# Mutating a minibinder against a Sharpea NifX-family protein

The target was a predicted Fe-Mo cluster-binding protein of the NifX family from Sharpea, possibly a single domain of it.

Target sequence: MKIAVPFENENVYSDFGSAKQFKVYNIEDQSIKSTQILDTKGIKFGALAVLLNEHDVKLVLLDEVSKGSASALKTNGIQYEEHVTGNCDSCVKEYLSREE

Starting binder, 92 residues: NIIEKILEAVEGENEEELVKAIKPMSPSERVAILERIYEKKTEPLYSKLSEEEIDRAMDKLNKLLARVAKAKTLKEIKEIVEEVKEIIKELQ

The target's site comprised a loop from Lys41 to Phe45 and helical stretches from Gly46 to Glu54 and Lys67 to Asn76. The binder faced it mainly with its third and fourth helices. Nothing was measured: all structures and effects on binding were model predictions. Each mutant was made from, and compared with, the best binder so far, called the parent sequence.

Mutant 1. Ala9→Gly + Ser28→Ala. Ala9 had no stable target contact, while Ser28, in the third helix, lay against target Val50 and Leu51 and hydrogen-bonded to Glu54. The pair made predicted binding stronger and became the parent sequence. Ala28 kept the packing without the hydrogen bonds, and Gly9 made no contact. A methyl group may have suited this nonpolar patch better than a hydroxyl, though neither mutation was tried alone.

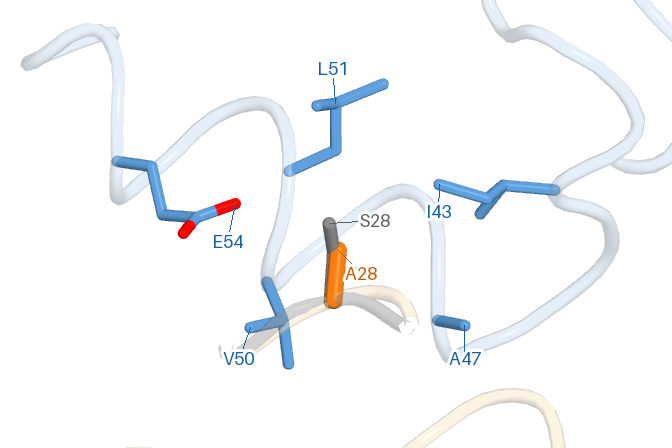
Ser28→Ala near target Val50, Leu51 and Glu54, with the old side chain gray, the new one orange and target residues blue. The close-ups each come from a single predicted structure, whose polar contacts are dashed; the text counts only contacts that most of the models share.

Mutant 2. Ile2→Val + Ile3→Met + Val31→Thr. Ile2 made no contact, Ile3 grazed target Ile43, and Val31, in the third helix, rested on target Ala47 and Val50. Relative to the parent sequence, which was retained, predicted binding persisted essentially unchanged. Val2 and Met3 had no steady contacts, and binder Ala69 settled against target Val50. Thr31 packed as valine had, probably because the two are similar in shape.

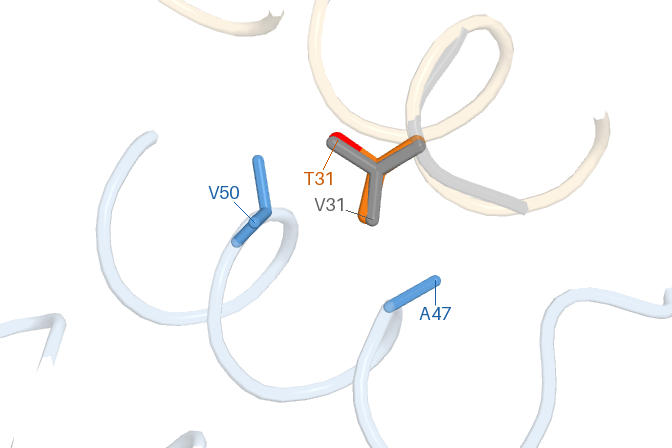
Val31→Thr beside target Ala47 and Val50.

Mutant 3. Ile3→Val + Ala28→Asn + Glu35→Asn. Ile3 brushed target Ile43, and Ala28 sat on target Val50 and Leu51. Glu35, in the third helix, hydrogen-bonded to the backbone of target Gly46 and Ala47. These mutations pushed predicted binding sharply downward and were dropped. The model could not place the binder reliably, so new contacts were unknown. A polar amide on the nonpolar patch, or a shorter reach at position 35, could have been responsible.

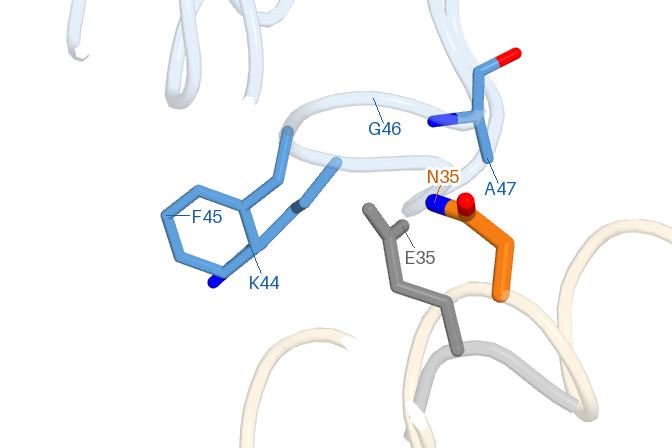
Glu35→Asn with target Lys44, Phe45, Gly46 and Ala47.

Mutant 4. Val31→Tyr + Glu51→Gly. Val31 touched target Ala47 and Val50, and binder Glu51, in the fourth helix, formed a salt bridge with target Lys67. The pair was flagged for a large predicted affinity loss and discarded. Again no trustworthy complex emerged. Tyrosine may have been too bulky, while glycine removed a charge partner and can loosen a helix; the effects could not be separated.

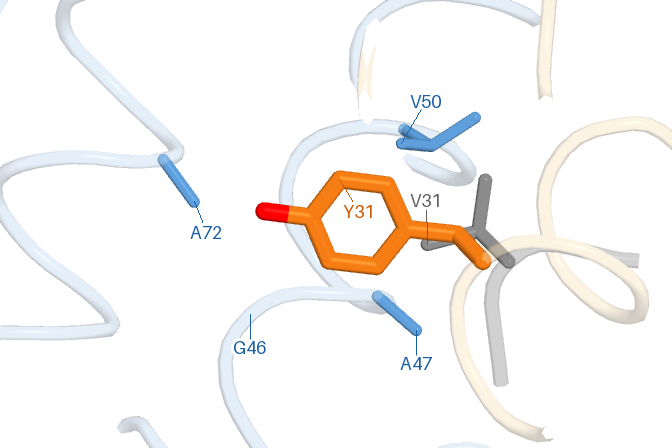
Val31→Tyr with target Gly46, Ala47, Val50 and Ala72.

Mutant 5. Ala28→Met + Asn62→Tyr + Ala69→Pro. Ala28 contacted target Val50 and Leu51, and Ala69 skimmed Val50. Asn62, in the fourth helix, hydrogen-bonded to target Ser71 and the Gly68 backbone and leaned on Ala72. This mutant was expected to bind far less avidly than the parent sequence and was rejected. Met28 additionally reached target Ile43, Tyr62 lay on Gly46 and Ala72, and Pro69 met Val50 and Glu54. However, the hydrogen bonds at position 62 vanished, and binder Pro27 left target Glu54. The added packing perhaps could not offset those losses and a proline within a helix.

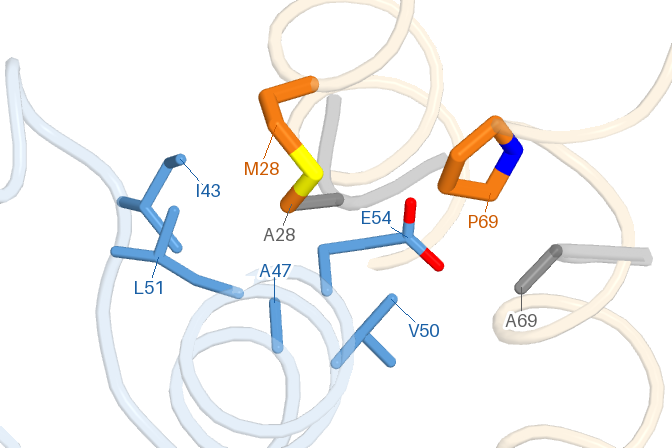
Ala28→Met and Ala69→Pro with target Ile43, Val50, Leu51 and Glu54.

Mutant 6. Val31→Ala. The valine sat against target Ala47 and Val50. By the model's reckoning, this variant was a much stronger binder, and it became the parent sequence. Ala31 kept those neighbours, and binder Glu39 gained contact with target Phase-loop residue Phe45. The smaller side chain probably let the helices seat more snugly, and alanine also favours helix formation. That reading fitted the earlier mutants, in which valine-sized threonine was tolerated and tyrosine accompanied a steep decline.

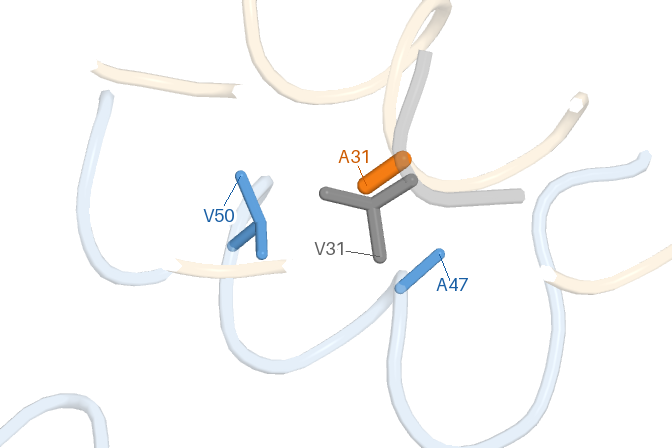
Val31→Ala beside target Ala47 and Val50.

Mutant 7. Glu35→Asp. Glu35 lay on target Phe45 and Gly46 and hydrogen-bonded to the backbone of Gly46 and Ala47. The mutation made predicted binding weaker and was not kept. Asp35 only skirted target Lys44 through Ala47, without the hydrogen bonds, and binder Glu39 lost Phe45. Backbone NH groups at the start of a helix welcome a carboxylate, but aspartate, one methylene shorter, apparently could not reach them.

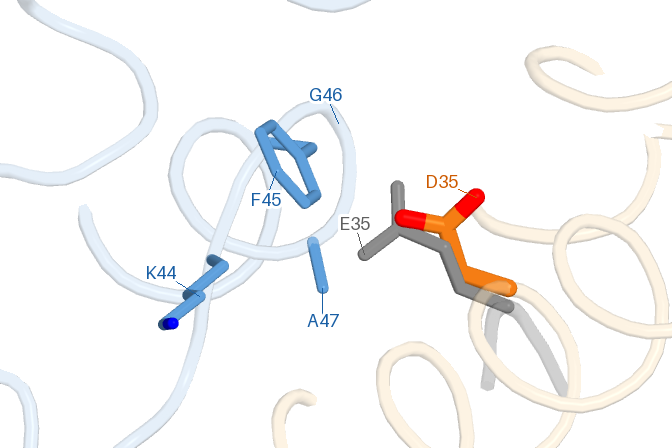
Glu35→Asp with target Lys44, Phe45, Gly46 and Ala47.

Mutant 8. Ile3→Phe + Glu53→Arg. Neither Ile3, in the first helix, nor Glu53, in the fourth, steadily touched the target in this parent sequence. Predicted binding remained about level, and the parent sequence stood. Phe3 reached target Ile43, while Arg53 stayed clear. Extra nonpolar contact at this edge seemed to be worth little.

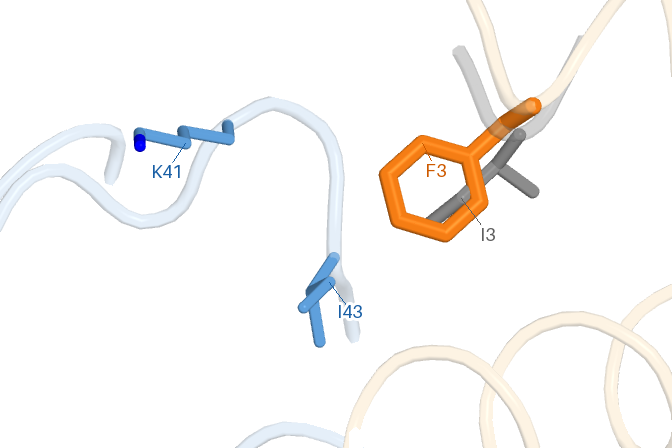
Ile3→Phe near target Lys41 and Ile43.

Mutant 9. Glu39→Tyr + Ala66→Ile. Glu39, in the third helix, rested on target Phe45, and Ala66, in the fourth, lightly touched target Thr75 and Asn76. The pair pushed predicted binding downward and was set aside. Tyr39 still met Phe45, and Ile66 pressed more fully on Thr75 and Asn76. The contacts gave no clear explanation, although isoleucine may have crowded these polar neighbours.

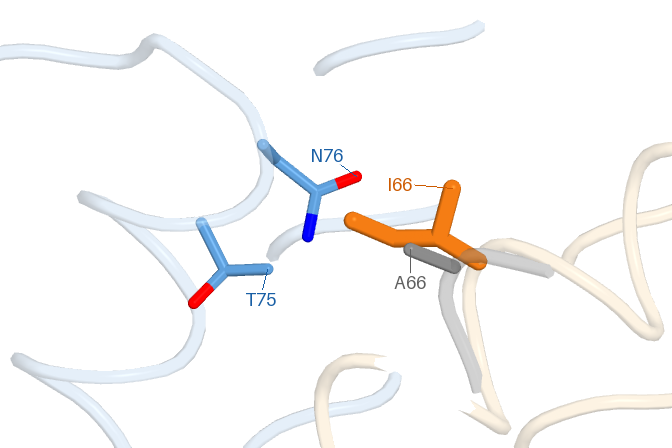
Ala66→Ile beside target Thr75 and Asn76.

Mutant 10. Asn1→Asp + Pro27→Thr + Asp59→Asn. Asn1 had no stable contact, Pro27 in the third helix lay against target Glu54, and Asp59 in the fourth hydrogen-bonded to target Ser71. The model flagged a large affinity loss, so the parent sequence stayed. Asp1 made no contact, Thr27 formed hydrogen bonds with Glu54, and Asn59 still bonded to Ser71, but binder Glu39 lost target Phe45. These changes hardly accounted for so large a drop; losing proline's rigidity or aspartate's charge may have mattered.

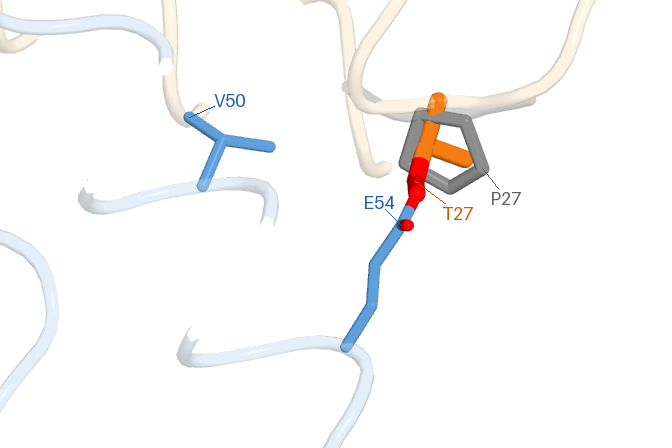
Pro27→Thr near target Val50 and Glu54.

Mutant 11. Ile2→Phe + Glu39→Leu. Ile2 lacked target contacts, and Glu39 touched target Phe45. The mutant was expected to bind less avidly than the parent sequence and was dropped. Phe2 remained out of contact, and Leu39 kept Phe45. Binder Leu65 gained packing on target Gly46 while Glu35 lost it, suggesting a small shift in seating. As with tyrosine, a more hydrophobic residue 39 brought no evident benefit, though both came with other mutations.

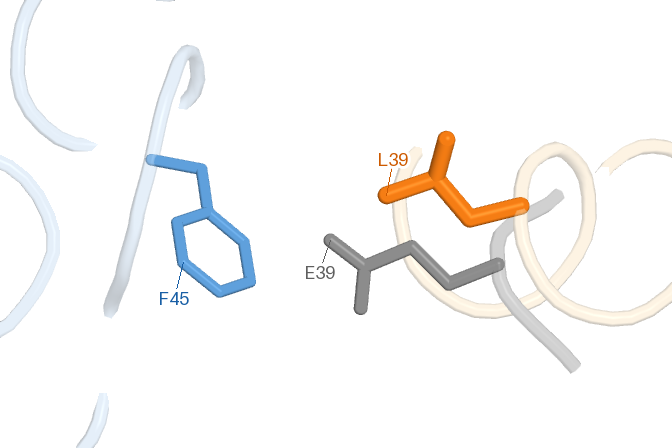
Glu39→Leu beside target Phe45.

Mutant 12. Glu29→Gln. Glu29, in the third helix, had no lasting target contact. The model rated this variant about as good a binder as the parent sequence, which was kept. Gln29 just brushed target Ile43, so the charge at this peripheral position seemed unimportant.

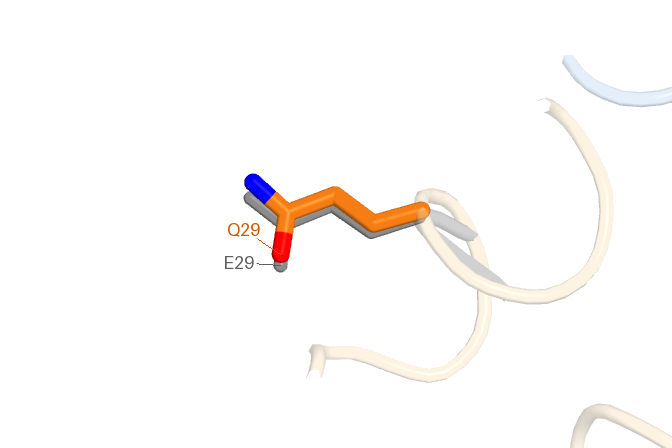
Glu29→Gln, with no target residue near enough to draw.

Mutant 13. Asp55→Glu. Asp55, in the fourth helix, formed a salt bridge with target Lys67. The mutation made predicted binding no different and was not adopted. Glu55 preserved the bridge. A flexible lysine could presumably accommodate either length of acid, unlike the backbone groups facing binder position 35.

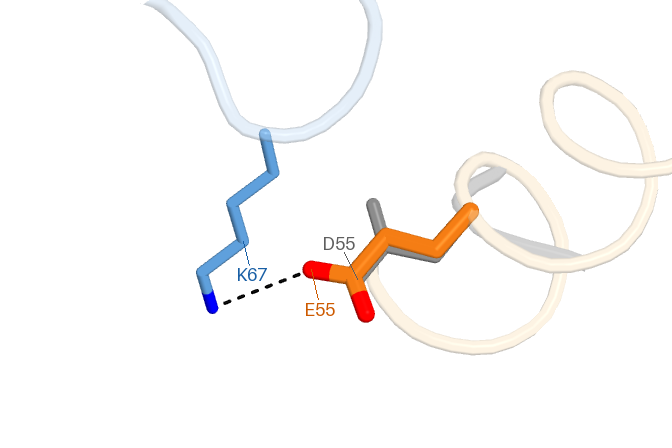
Asp55→Glu with target Lys67.

Mutant 14. Lys85→Arg. Lys85, in the fifth helix, did not engage the target. Relative to the parent sequence, computed binding held steady, and the mutation was left behind. Arg85 made no contact either, as suited a like-charged swap away from the interface.

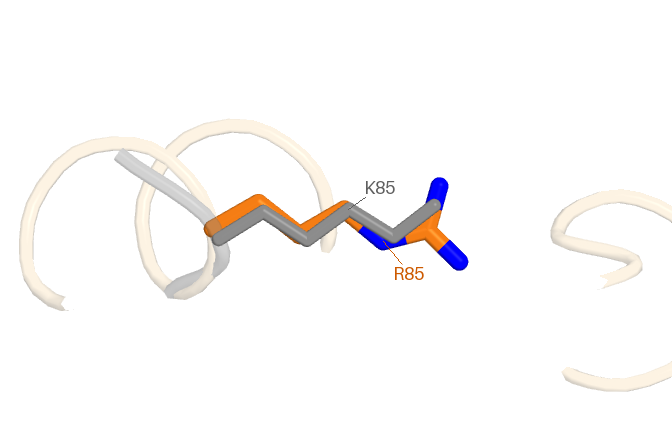
Lys85→Arg, with no target residue within drawing range.

Mutant 15. Glu13→Tyr + Val19→Ala + Ser47→Gly. These binder residues lay in a loop, the second helix and the third helix, respectively, and none steadily contacted the target. Together the mutations pushed predicted binding upward, giving a new parent sequence. The replacements made no stable contacts either, leaving the gain unexplained. An indirect effect on the binder's fold was possible, but no single mutation could be credited.

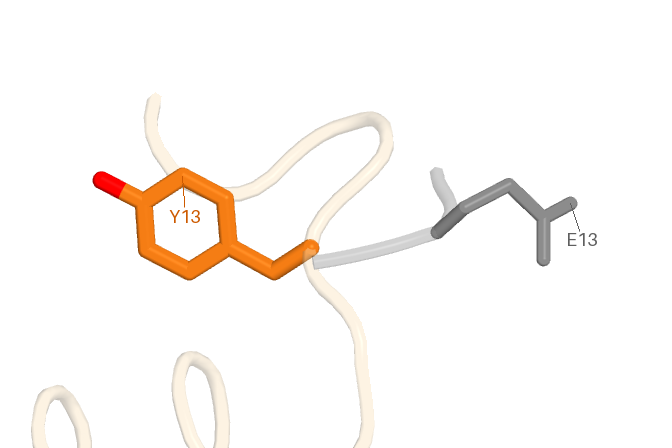
Glu13→Tyr, with the old binder overlaid on the new pose and no target residue close enough to draw.

Mutant 16. Glu29→Met. In this parent sequence, Glu29 glanced off target Ile43. The mutation was flagged as making little difference to predicted affinity and was not retained. Met29 touched Ile43 just as lightly, probably lying too far out for its hydrophobicity to help.

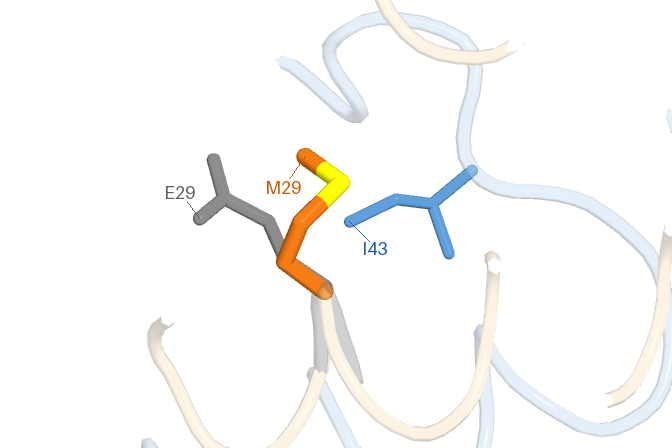
Glu29→Met near target Ile43.

The best design was mutant 15, carrying Ala9→Gly + Glu13→Tyr + Val19→Ala + Ser28→Ala + Val31→Ala + Ser47→Gly. It was predicted to bind far better than the starting binder, with a confidently modelled interface.

Final sequence: NIIEKILEGVEGYNEEELAKAIKPMSPAERAAILERIYEKKTEPLYGKLSEEEIDRAMDKLNKLLARVAKAKTLKEIKEIVEEVKEIIKELQ

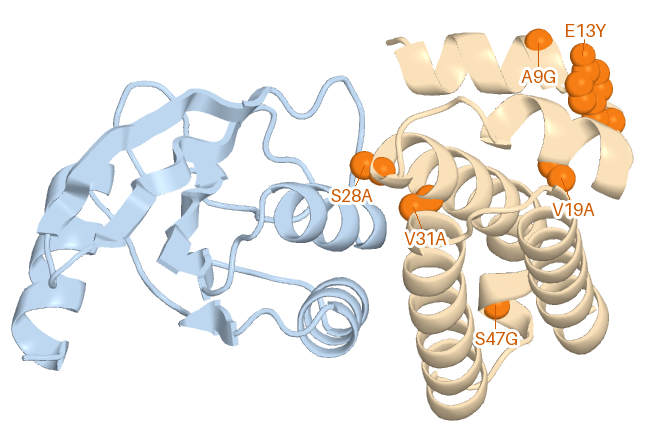
The final complex, with the target pale blue, the binder pale orange and side chains that differ from the start shown as orange spheres.

Against this target, the predictions favoured small nonpolar side chains facing its Ala47, Val50 and Leu51: alanine at binder position 31, the clearest single gain, and probably at 28. They favoured glutamate at 35, long enough to reach the target's Gly46 and Ala47 backbone. On the fourth helix, the best design kept Glu51 and an acid at 55 for target Lys67, Asp59 for Ser71, and Asn62 for Ser71 and the Gly68 backbone. It also kept binder Pro27 against target Glu54 and binder Glu39 against target Phe45. Support for retaining binder residues 27, 39, 51, 59 and 62 came only from combined mutations.

The predictions argued against shortening residue 35 and, less directly, against bulk at 28, 31, 62 or 66, hydrophobic replacements at 39, and proline at 69. Added contact with target Ile43 brought no predicted gain. Overall, they favoured a close, low-profile fit that preserved the polar anchors around it.